Scientist: The target is a methyl-accepting chemotaxis protein from Schaalia, possibly just one domain.

Target sequence: MTDLIINGAALSRARNELSVSAEDLCALQVPDLGEMVLAAAPGSGMEVNYARVRDALMELTREAAARLVETADAIAAFESDMETTDAQIEGHGRGLLQSIGGER

Starting binder: MKELLIEDIAEEIKKKIKEEVKEDLKKAFEKYFSEKEKKYKNNPAVFEILEEAFQEYMDKLDEKL

Every structure and binding effect here is computed rather than measured.

The first round puts serine in place of the binder's Lys2, which grazes target Asp3 and Asn7, and glycine in place of Asp24, which forms a salt bridge with target Arg67. Is predicted binding better?

Colleague: No, about the same. Ser2 also just grazes, and Gly24 loses the bridge, which therefore seems dispensable. The start remains the reference.

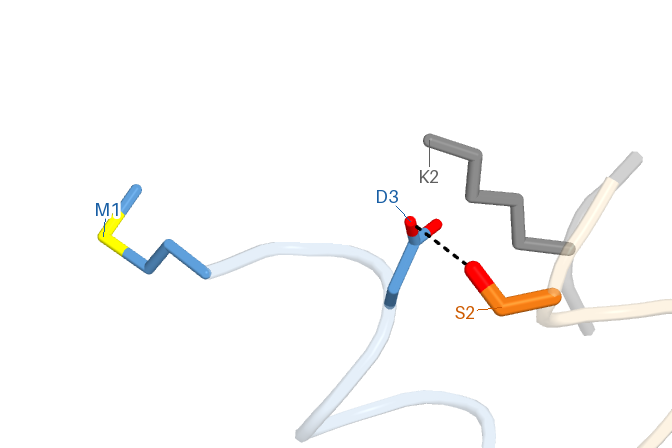
Serine in place of Lys2 near target Met1 and Asp3, with the old side chain gray, the new orange and target residues blue. Throughout, dashed lines are the polar contacts of just the one model drawn; a bond that most other predictions lack is treated as absent in the text.

Scientist: Threonine in place of Lys18, which rests on target Leu18, comes with isoleucine in place of Leu50, against target Leu33, Val37 and Tyr50. Do they affect binding at all?

Colleague: Not really, they're predicted to be neutral. Thr18 loses most of its contact, while the similarly hydrophobic Ile50 keeps all three partners.

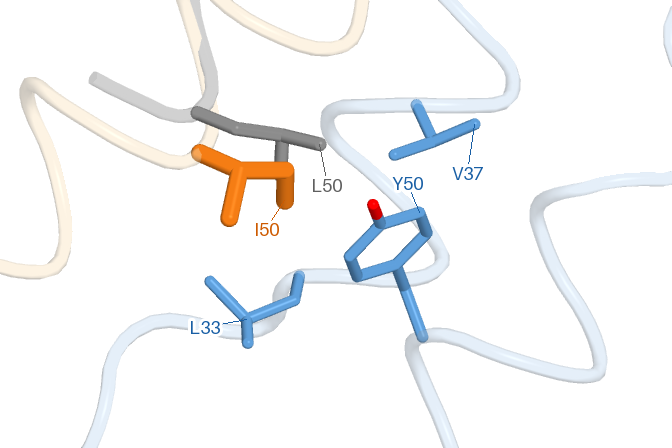
Isoleucine in place of Leu50, with target Leu33, Val37 and Tyr50.

Scientist: In the binder's second helix, Val46 touches target Val37, Ala40 and Ala41, and Ile49 touches Met36 and Ala40. After isoleucine in place of Val46 and lysine in place of Ile49, how well does it bind?

Colleague: About as well as before, by prediction. Ile46 trades target Ala40 for Met46, and Lys49 hardly reaches its partners. This edge seems tolerant.

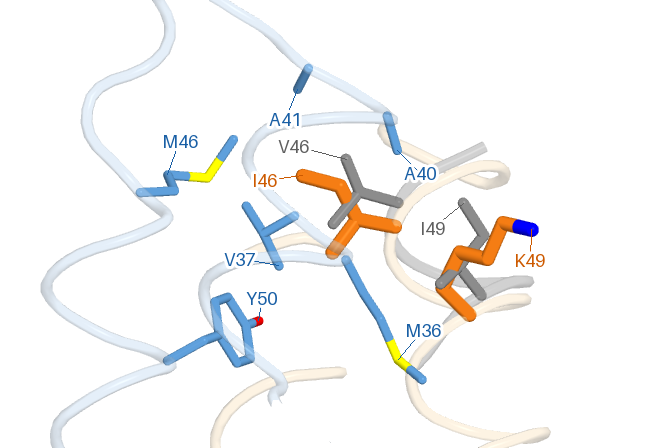
Isoleucine in place of Val46 and lysine in place of Ile49, with target Met36, Val37, Ala40 and Met46.

Scientist: How would binding shift with threonine in place of Ile17, which meets target Leu18, Leu68 and Thr71, and aspartate in place of Leu61, which brushes target Leu25 and Leu28?

Colleague: It's predicted to weaken, and no reliable pose emerges. Both replacements put polar groups beside leucines, so either could be responsible.

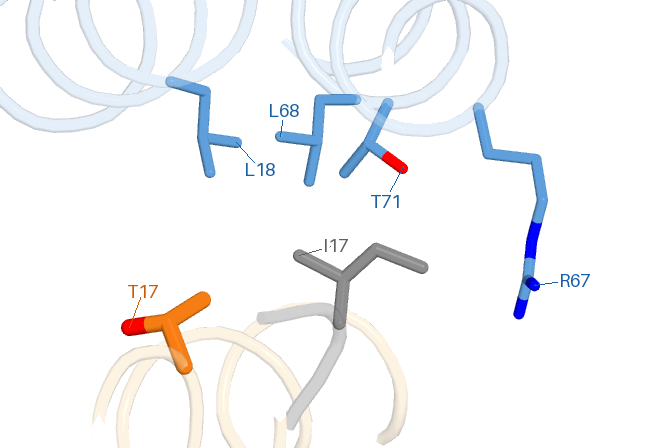
Threonine in place of Ile17, overlaid on the earlier pose, with target Leu18, Leu68 and Thr71.

Scientist: Does tyrosine in place of Phe33, a first-helix residue without steady target contact, favor binding or disfavor it?

Colleague: Neither, the predictions suggest. The added hydroxyl finds no lasting partner, so the reference is still the start.

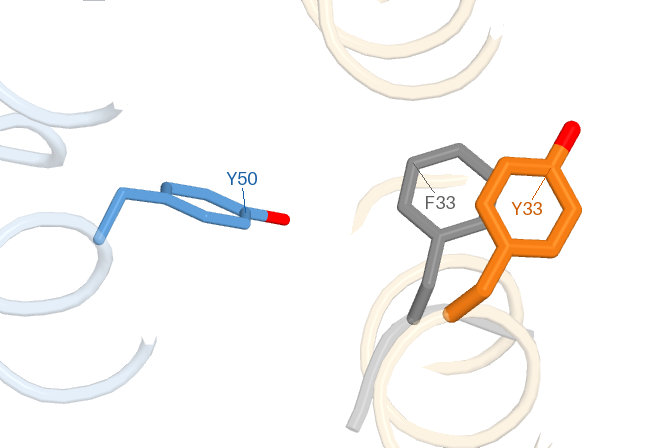
Tyrosine in place of Phe33, near target Tyr50.

Scientist: The binder's Tyr57 lies against target Leu28 and Val30 and hydrogen-bonds to Thr61. Is binding better with methionine in place of Tyr57?

Colleague: Yes, it's predicted to be better, and this becomes the reference. Met57 gives up the hydrogen bond but keeps both hydrophobic partners and adds target Pro31. A flexible chain may fit that loop better than a rigid ring.

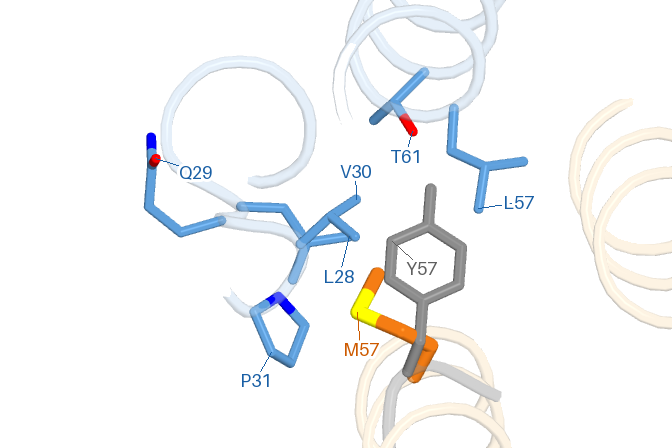
Methionine in place of Tyr57, with target Leu28, Val30, Pro31 and Thr61.

Scientist: Next is phenylalanine in place of Tyr40, against target Met46 and Tyr50, with methionine in place of Ile49, against target Met36, Val37 and Ala40. Any effect on binding?

Colleague: Yes, predicted binding strengthens, and both join the reference. Their partners are unchanged, though binder Lys39 now meets target Met46. Shedding a hydroxyl may suit this oily patch, but neither replacement can be credited alone.

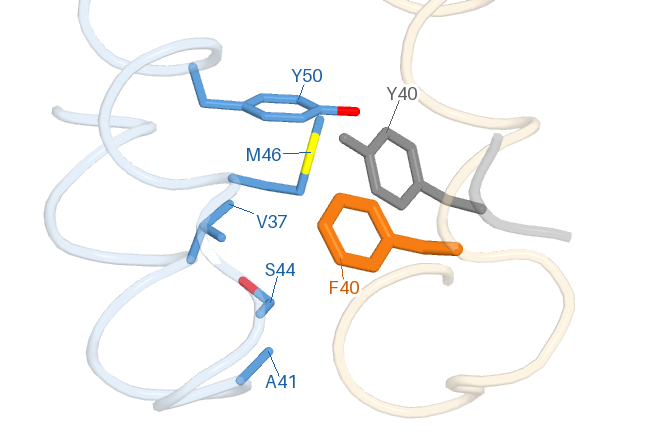
Phenylalanine in place of Tyr40, with target Val37, Met46 and Tyr50.

Scientist: How well does it bind after tryptophan in place of Lys2, now without steady contact, and isoleucine in place of Ala10, which sits against target Ala10 and Leu11?

Colleague: Far less well, by prediction. Trp2 finds no partner, Ile10 only skims target Ala14 and Ile75, and binder Ile17 leaves target Leu18. Extra bulk at position 10 may displace the helix, though tryptophan could contribute.

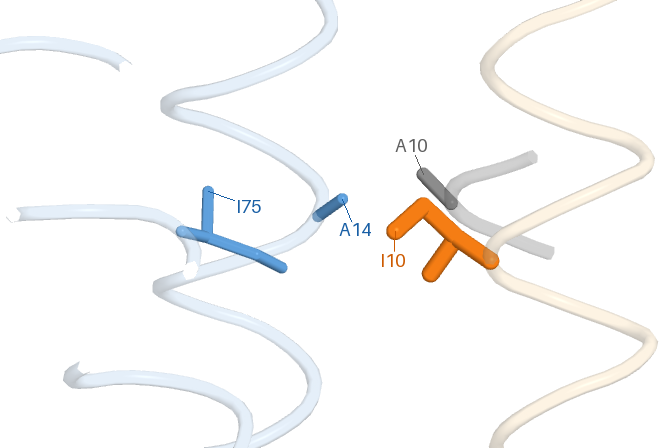
Isoleucine in place of Ala10, with the old binder overlaid on the new pose, near target Ala14 and Ile75.

Scientist: How would binding shift with isoleucine in place of Glu37, a first-helix residue that just brushes target Tyr50?

Colleague: It's predicted to weaken greatly, with no dependable pose. So faint a contact doesn't explain that. Perhaps glutamate supports the binder's own fold.

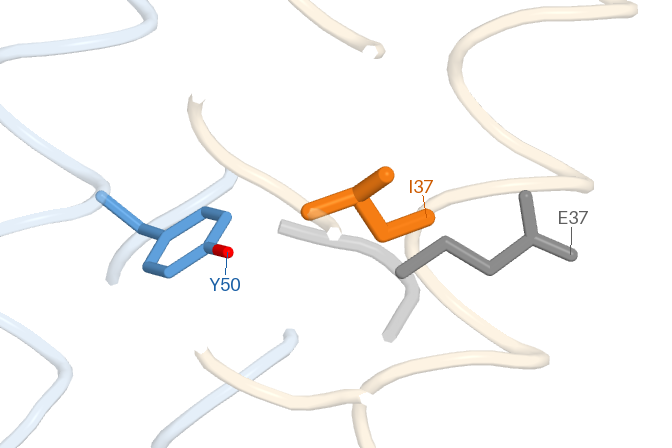
Isoleucine in place of Glu37, near target Tyr50.

Scientist: Take valine in place of Ala53, lightly touching target Pro31 and Leu33, and arginine in place of Leu61, lightly touching target Leu25 and Leu28. Favorable or unfavorable?

Colleague: Strongly unfavorable in the predictions, and the pose becomes uncertain. Valine may crowd a tight spot, or charge may be unwelcome at position 61, as the earlier aspartate hints.

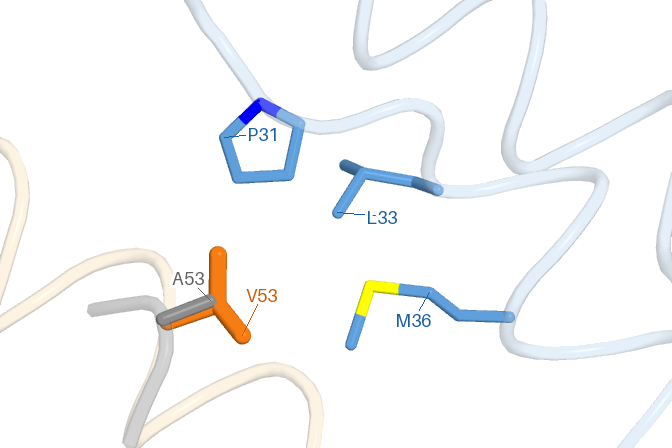
Valine in place of Ala53, with target Pro31, Leu33 and Met36.

Scientist: Is binding better with aspartate in place of Glu56, which grazes target Pro31 from the second helix?

Colleague: No, it's predicted to be about the same. The shorter acid loses a contact that apparently matters little. The reference stays.

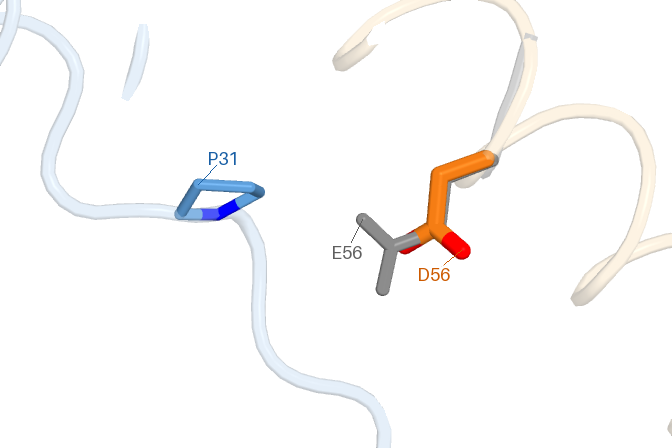
Aspartate in place of Glu56, near target Pro31.

Scientist: What about glutamate in place of Lys39, against target Met46, and isoleucine in place of Met49, against target Met36, Val37 and Ala40? Does binding change?

Colleague: Not really, the prediction is neutral. Glu39 scarcely reaches Met46, and Ile49 holds only Met36. That hints that Phe40 mattered more than Met49 earlier, without isolating it.

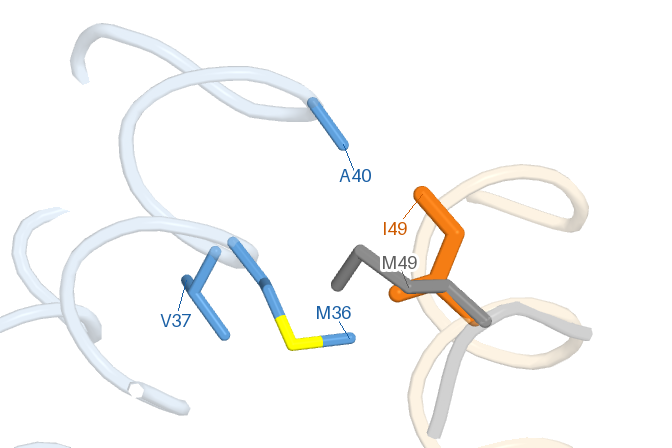
Isoleucine in place of Met49, with target Met36, Val37 and Ala40.

Scientist: The binder's Ile6 lies along target strand residues Leu4 to Ile6, and Tyr32 touches target Val53, Ala56 and Leu57. How is binding after histidine in place of Ile6 and phenylalanine in place of Tyr32?

Colleague: Expected to be much as before. His6 hydrogen-bonds to target Asn7, perhaps offsetting lost packing, and Phe32 keeps Val53 and Leu57. Neither is carried forward.

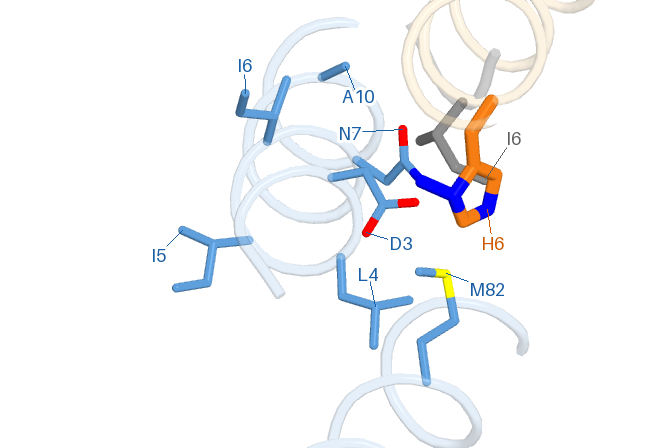
Histidine in place of Ile6, with target Leu4, Ile5, Ile6 and Asn7.

Scientist: How would binding shift with leucine in place of Phe29, against target Val30 and Leu57, and isoleucine in place of Lys36, which touches target Val53 and has a backbone hydrogen bond with Tyr50?

Colleague: It would likely weaken, according to the predictions. Leu29 keeps only Leu57, and Ile36 only packs against Tyr50. Shorter side chains may leave gaps, or the lost hydrogen bond may matter.

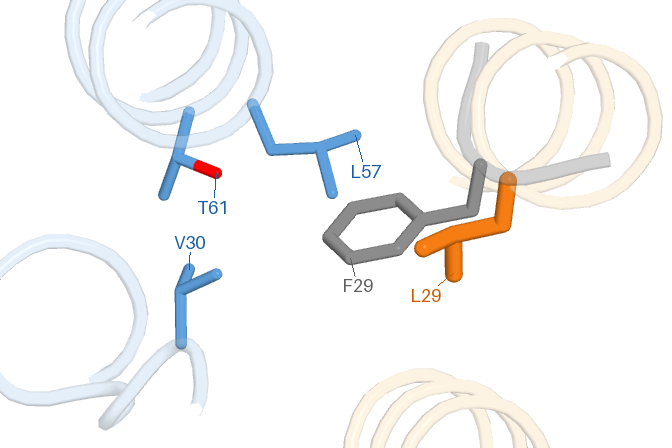
Leucine in place of Phe29, with target Val30, Leu57 and Thr61.

Scientist: Does leucine in place of Val21, against target Ala64, Arg67 and Leu68, together with glutamine in place of Lys60, against target Leu28, favor binding or disfavor it?

Colleague: The pair is predicted to favor it strongly and enters the reference. The pose shifts: Leu21 meets target Leu25, Leu60 and Ala64, while Gln60 hydrogen-bonds to the backbone of target Gln29. Binder Leu4 also pairs with the target's strand. Leucine's reach and glutamine's amide may both help, but their shares are unknown.

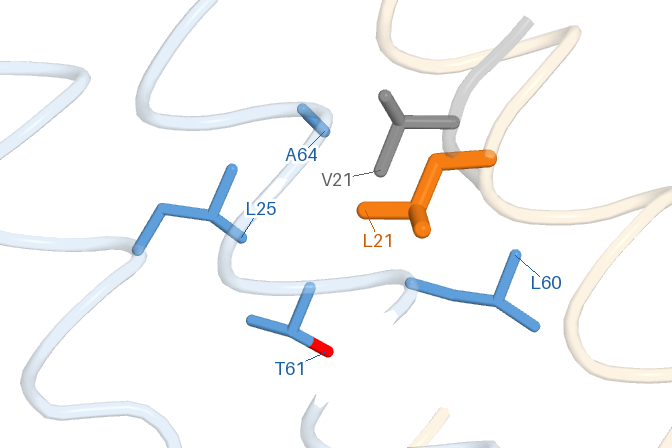
Leucine in place of Val21, with the old binder overlaid on the new pose, beside target Leu25, Leu60 and Ala64.

Scientist: Is binding better with alanine in place of Met49, against target Met36 and Ala40, and tyrosine in place of Met57, against target Leu28, Val30, Pro31 and Leu57?

Colleague: No, it's predicted to be worse. Ala49 hardly reaches Met36. Tyr57 regains the Thr61 hydrogen bond but loses Pro31 and Leu57, consistent with the earlier preference for methionine, though alanine may share the blame.

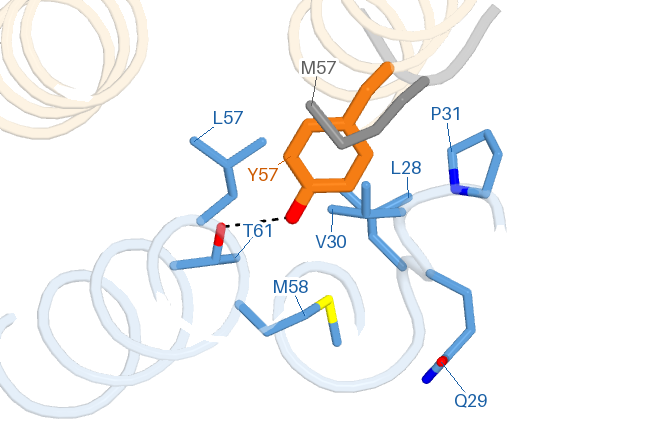
Tyrosine in place of Met57, with target Leu28, Val30, Pro31, Leu57 and Thr61.

Scientist: Which design is best overall?

Colleague: The one carrying Leu21, Phe40, Met49, Met57 and Gln60, predicted to bind far better than the start.

Final binder: MKELLIEDIAEEIKKKIKEELKEDLKKAFEKYFSEKEKKFKNNPAVFEMLEEAFQEMMDQLDEKL

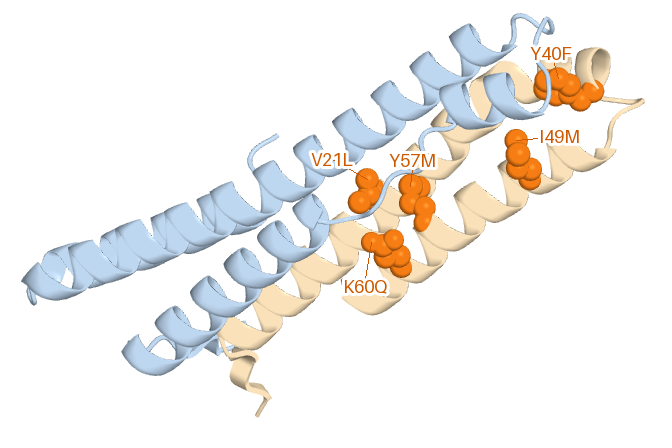
The final complex, target pale blue and binder pale orange, with side chains that differ from the start as orange spheres.

Scientist: So what does this target want?

Colleague: The predictions favor a long hydrophobic face. On the binder's first helix, Ile17, Leu21, Leu25 and Phe29 cover a leucine-rich surface, and Phe40 meets target Met46. On the second, a branched hydrophobic residue at 50 covers target Leu33 and Val37, while flexible Met57, the only gain shown in isolation, fits the loop from Leu28 to Pro31. Gln60 offers that loop's backbone a hydrogen bond.

Binder positions 33 and 56 tolerate conservative changes, and the starting Asp24 salt bridge seems optional. The predictions argue against isoleucine at 37. From paired replacements, and so less certainly, they also discourage bulk at 10 and 53, polarity at 17, charge at 61, and shortening the side chains at 29 and 36.